A helical minibinder against a plant thioredoxin

The starting design was a 64-residue minibinder that laid two helices against a thioredoxin from the fabids, with the second helix supplying most of the contacts. Everything said here about structures and binding comes from computed predictions, not from measurements.

Target sequence: MSQAPLFSSIHRYAIIEINEIQFNDTVLKANCPVLVEFVANWCSPCRLISPTIESLAQEYEDRLTVAKIDHDANPRLIEEYKVYGLPTLIHFKNGQEVPESRREGAITKVKLKDYVDALLESISVS

Starting binder sequence: QDEEDEEILEEIYEALREMFGDRKEFFKLLKNGPSRKELKRFLRDFKNMIEFLMELIEEYLERQ

Binder M49 and F52 sat in the middle of the interface, together covering a largely nonpolar patch that included target P45, L48, I49, A106 and I107. Charged binder residues lay around them. Each variant was made from the best design so far, the current lead, and compared with it. Mutations always refer to the binder, and target residues are identified as such.

The first variant was E18K/F52M. E18, in the first helix, had formed a salt bridge with target R47, while F52 had rested on target L48, I49 and A106 through T108. All told, this variant was predicted to bind no differently. M52 reached the same residues, and K18 still touched target L48 despite facing a like charge. This suggested that the salt bridge was dispensable and that a flexible hydrophobic side chain could serve at 52.

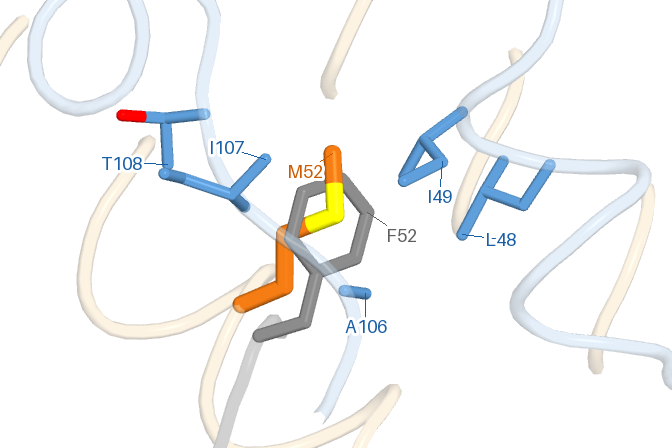
F52M is shown against target L48, I49 and A106 through T108, with the old side chain gray, the new one orange and target residues blue. These views use one predicted model apiece and draw its polar contacts as dashes; the text counts only contacts that most of the models share.

In A15L/D22K/F52E/E55Q, besides F52, the original residues had grazed target L48 (A15), hydrogen-bonded to target S44 (D22) and leaned on target K111 (E55). Predicted binding was greatly reduced. No reliable arrangement of the complex emerged. Burying a glutamate on the nonpolar patch was a plausible cause, since a charge is costly to strip of water.

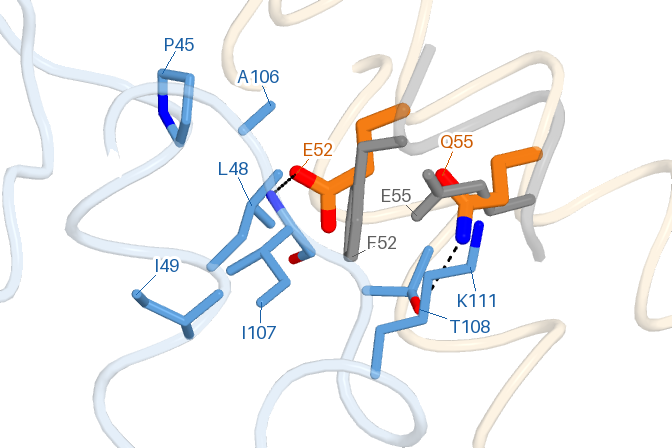
F52E and E55Q are shown with target P45, L48, I49, A106 through T108 and K111.

R44F/M49D/F52D/E59K changed both central residues, along with R44, which had bonded to target E104 and the Y84 backbone, and E59, which had hydrogen-bonded to target T108. It was expected to bind far less tightly than the current lead. Its position on the target was uncertain, perhaps because two aspartates had replaced the hydrophobic center.

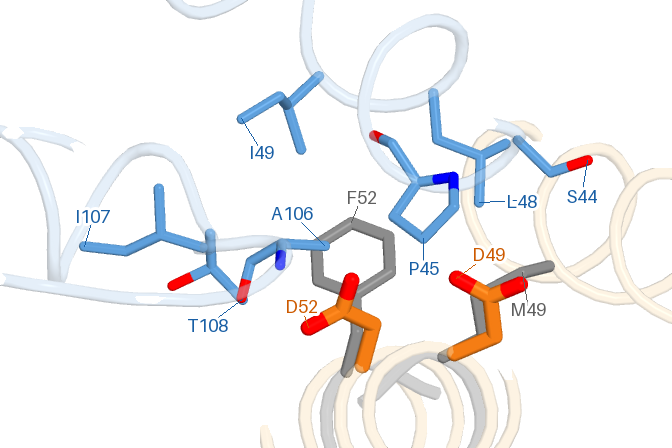
F52D and M49D are laid onto the earlier design's pose beside target S44, P45, L48, I49 and A106 through T108.

D22N/R41V/M49G/E59V altered the contacts of D22 and E59, of R41 with target W42, and of M49 with target S44, P45 and L48. Overall, it was modelled as binding much more weakly. It could not be docked convincingly. Glycine offers no side chain for packing and destabilizes helices, though the other mutations may have contributed.

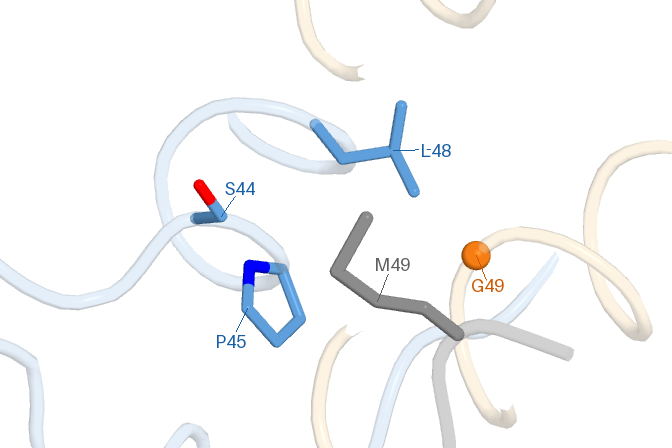
M49G is shown beside target S44, P45 and L48.

R44E/L56Y reversed the charge that had paired with target E104 and enlarged a residue resting on target T108. Computed binding was reduced. With no dependable model of the complex, repulsion from target E104 and crowding by the tyrosine both remained possible explanations.

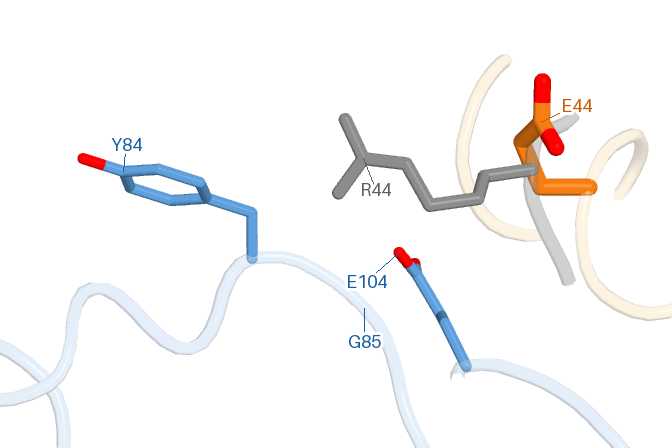
R44E is shown with target Y84, G85 and E104.

E18F/M49I replaced the salt-bridge partner of target R47 and the methionine lying over target S44, P45 and L48. This variant was predicted to bind more tightly and became the current lead. F18 lay against target S44, R47 and L48, and I49 kept the methionine's contacts. Elsewhere, binder E11 and D45 gained hydrogen bonds to the target backbone, while binder R44 lost its salt bridge. A ring and a rigid branched side chain may have covered target L48 better, but neither mutation was tested alone.

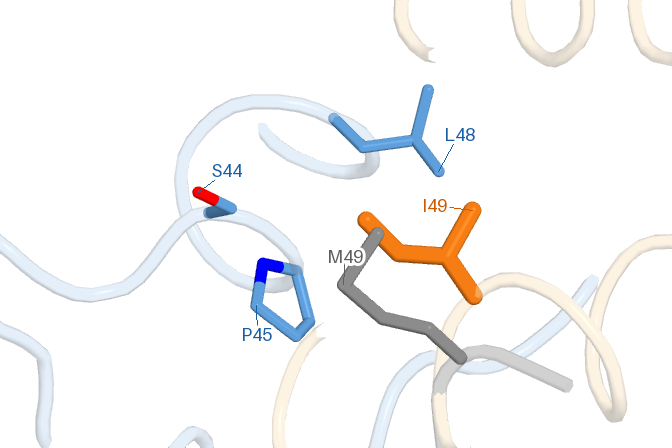
M49I is shown against target S44, P45 and L48.

Next came E14V/N48H/E55K. E14 had only brushed target L48, N48 had hydrogen-bonded to the target A106 backbone, and E55 had paired with target K111. Taken together, the mutations were predicted to weaken binding greatly. The binding geometry was unresolved. Histidine may have been too bulky so near the target backbone, and K55 may have repelled target K111.

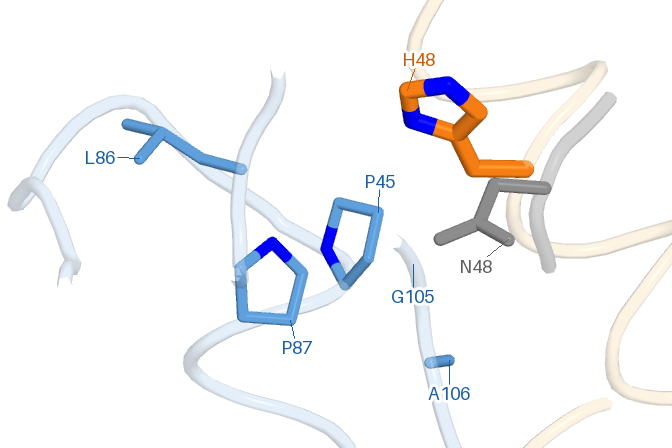
N48H is shown among target P45, L86, P87, G105 and A106.

D45N/N48T/I50A/F52Y changed N48 and F52 again, along with D45, which had bonded to the target S44 backbone, and I50, which had no lasting target contact. Predicted binding improved, and this variant became the current lead. N45 bonded to the target W42 backbone instead, T48 fitted against target P45, G105 and A106, and Y52 kept the phenylalanine's partners. Binder E11 lost its hold on target K109. Removing a charge next to the nonpolar patch may have helped, but the contacts singled out no cause.

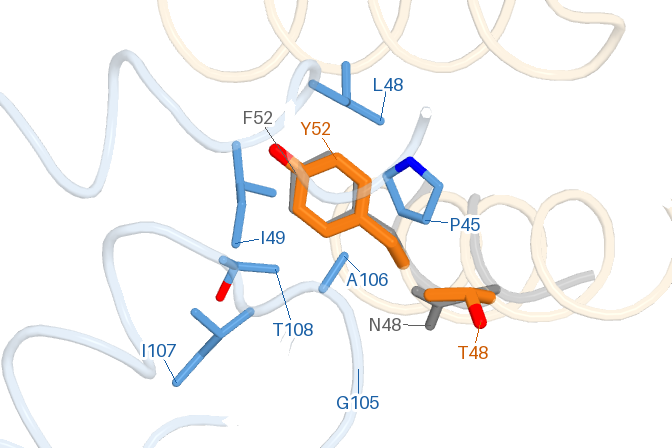
F52Y and N48T are shown with target P45, L48, I49 and G105 through T108.

In E14Q/N45Y/E55I/E59M, the outgoing residues had touched target L48, W42, K111 and T108, respectively. The variant was expected to bind far less tightly than the current lead. No trustworthy placement was found. Stripping several polar contacts from the rim while adding a large ring at 45 could have accounted for this.

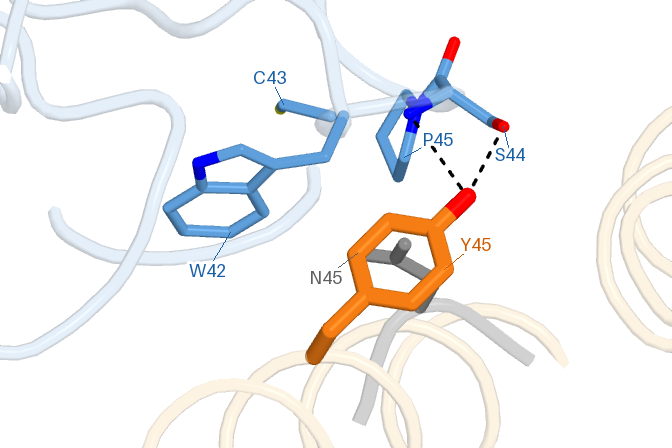
N45Y is shown beside target W42, C43, S44 and P45.

E11M/R23A/L56A involved E11, which had skimmed target T52 and K109, R23, which had no persistent target contact, and L56, which had rested on target T108. On balance, it was computed to bind more strongly, and it became the current lead. M11 now lay on target T108 as A56 largely withdrew from it, and binder D22 regained its hydrogen bond to target S44. The smaller alanine may have made room for the methionine.

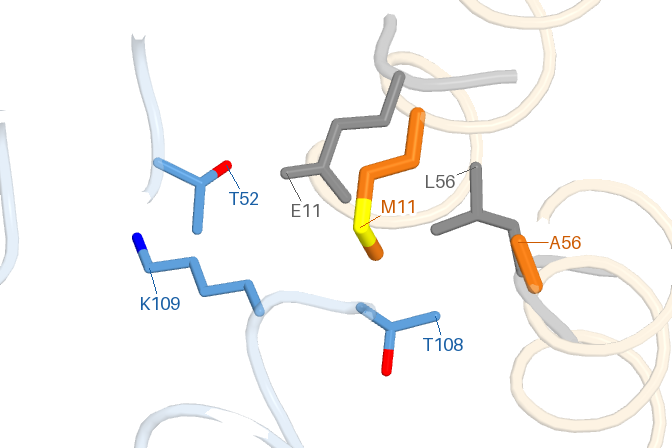
E11M and L56A are shown near target T52, T108 and K109.

F18Y/I49S/E55L/E59F changed two residues covering target S44 and L48 and the glutamates beside target K111 and T108. Modelled binding fell steeply. The complex had no well-defined structure. Serine probably left the nonpolar patch poorly covered, and losing both glutamates may have added to the cost.

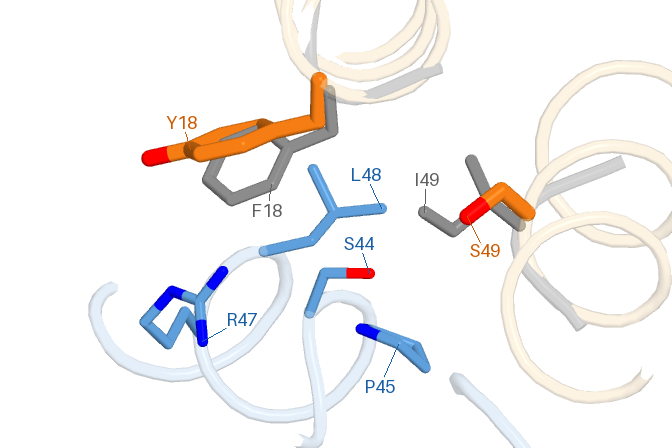
F18Y and I49S are laid onto the earlier design's pose beside target S44, P45, R47 and L48.

In E14A/M19L/T48D/E55D, E14 had grazed target L48, M19 had made no regular target contact, T48 had lain on target P45, G105 and A106, and E55 had met target K111. It was predicted to bind about as tightly as the current lead, which was retained. The contacts persisted, and D48 added a hydrogen bond to the target A106 backbone. Position 48 apparently tolerated a small charged residue with a polar partner.

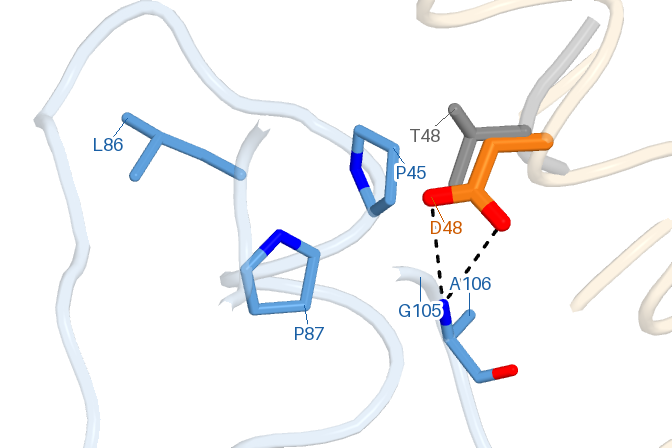
T48D is shown among target P45, L86, P87, G105 and A106.

E7N/A15Q/F18L replaced E7, which had formed a salt bridge with target K109, and A15 and F18, both next to target L48. All told, it was expected to bind much more weakly. Its placement was unreliable, leaving the lost charge pair, crowding at 15 and the missing ring as candidate causes.

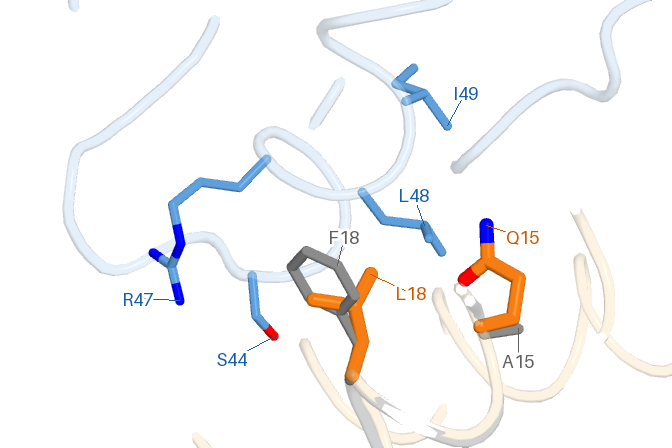
F18L and A15Q are laid onto the earlier design's pose near target S44, R47, L48 and I49.

R36E/T48N/A56L changed R36, which had no stable target contact, and restored the starting residues at 48, over target G105 and A106, and at 56, beside target T108. Predicted binding was reduced. N48 hydrogen-bonded to the backbone of target L86 and A106, so added bonds did not guarantee a gain. L56 returned to target T108 and M11 lost that contact, suggesting that the two competed for space.

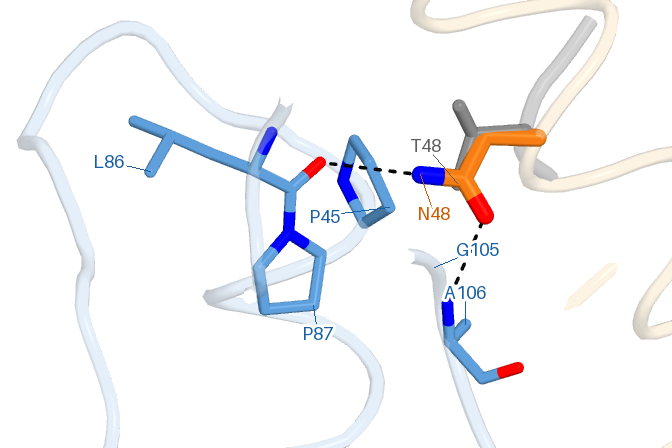
T48N is shown with target P45, L86, P87, G105 and A106.

E14Q/F18Y/I49V/Y52F made conservative changes to four residues that had all bordered target L48. It was computed to bind far less tightly than the current lead. F52 kept the tyrosine's contacts, but neither Y18 nor V49 reached target S44. Thinner packing there may have mattered, although the contact changes were modest for so large a drop.

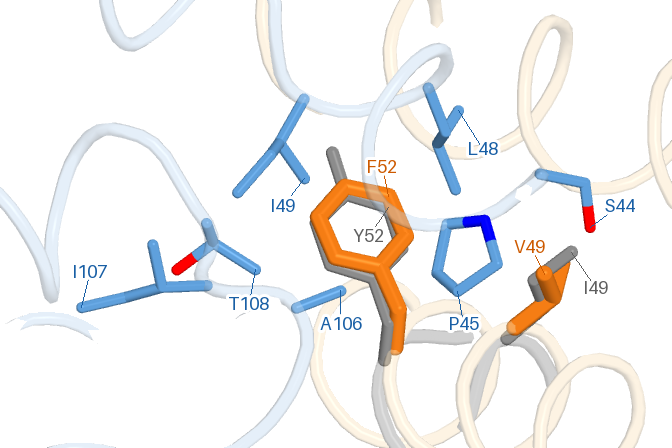
Y52F and I49V are shown against target S44, P45, L48, I49 and A106 through T108.

E14A/F18Y revisited the light contact of E14 with target L48 and the packing of F18 on target S44, R47 and L48. Overall, it was predicted to bind no differently, and the current lead stayed. Y18 again missed target S44 but held target R47 and L48. Tyrosine thus seemed acceptable, pointing to E14Q, I49V, Y52F or a combination in the preceding variant.

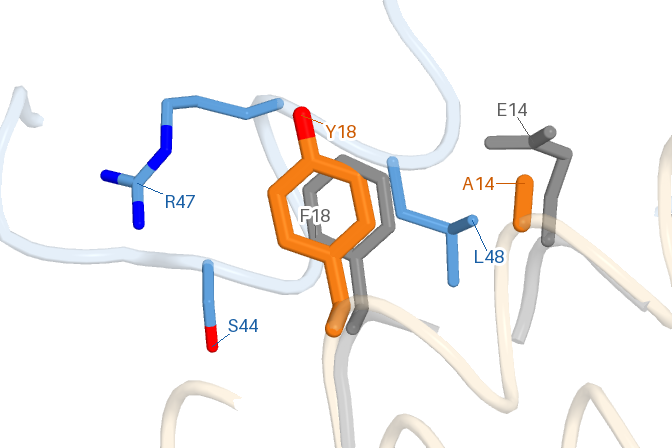
F18Y and E14A are shown beside target S44, R47 and L48.

In A15S/R41Q/E59Q, A15 had brushed target L48, R41 had lain on target W42, and E59 had hydrogen-bonded to target T108. Computed binding declined. S15 and Q41 kept their contacts, but Q59 drew back from target T108, and binder E55 took up a hydrogen bond there. Glutamine may have been a poorer acceptor for the threonine hydroxyl than charged glutamate.

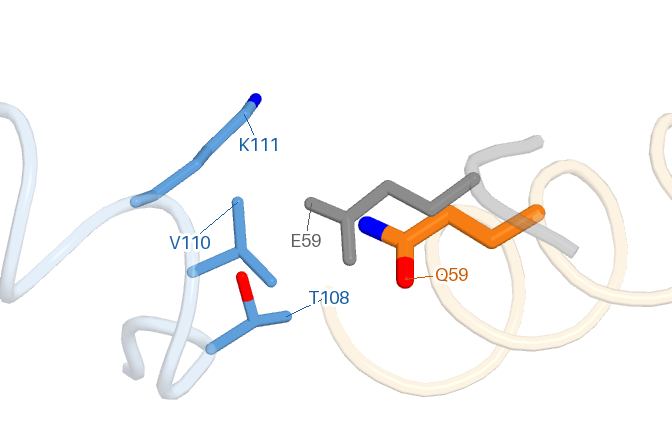
E59Q is shown near target T108, V110 and K111.

F18I/Y52H replaced the ring over target R47 and the ring on the central patch. This variant was expected to bind far less tightly than the current lead. I18 lost target R47, which paired with binder D22 instead, and H52 lost target I49. Binder E55 and E59 also packed less. The smaller, more polar histidine probably filled the patch poorly, though the two effects could not be separated.

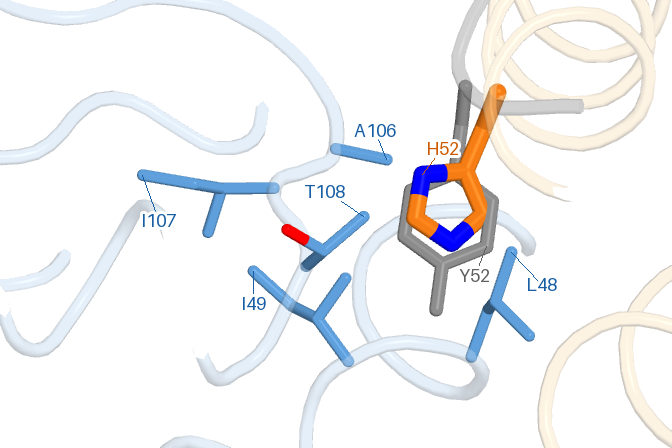
Y52H is shown against target L48, I49 and A106 through T108.

E14D/F18L/R41G altered the residue grazing target L48, the ring over target R47 and the arginine on target W42. Together, the mutations were modelled as weakening binding greatly. L18 missed target R47, G41 left target W42, and binder I49 and Y52 lost contact with target S44 and I49, respectively. Losing support at the edges may have loosened the center.

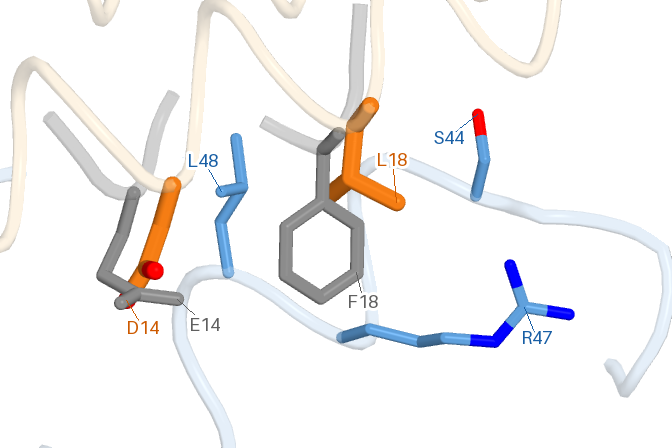
F18L and E14D are shown beside target S44, R47 and L48.

The best design overall was therefore the lead carrying E11M/E18F/R23A/D45N/N48T/M49I/I50A/F52Y/L56A. It had a confidently modelled interface and was predicted to bind far more strongly than the starting design.

Final binder sequence: QDEEDEEILEMIYEALRFMFGDAKEFFKLLKNGPSRKELKRFLRNFKTIAEYLMEAIEEYLERQ

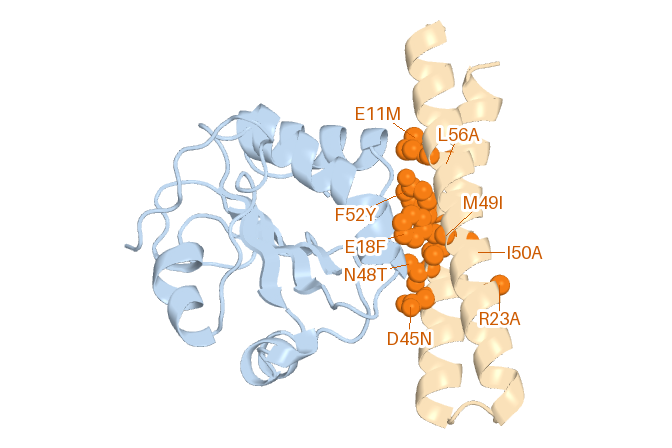
The whole final complex is shown with the target pale blue, the binder pale orange and the side chains that differ from the start as orange spheres.

The predictions favored a hydrophobic center, with isoleucine at binder position 49 over target P45 and L48, and tyrosine at 52 across target L48, I49 and A106 through T108. They favored phenylalanine or tyrosine at 18, against target R47 and L48, a compact polar residue such as threonine or aspartate at 48, and methionine at 11 paired with alanine at 56 beside target T108. Around the rim, the best design kept binder E7 at target K109, D22 at target S44, R41 and N45 at target W42, E55 at target K111 and E59 at target T108.

The predictions disfavored variants with acidic or very small residues at 49, acidic residues or histidine at 52, leucine or isoleucine in place of the ring at 18, or no acid at 55 or 59. Because every variant combined mutations, these preferences were inferred from recurring patterns and were not established for any residue alone.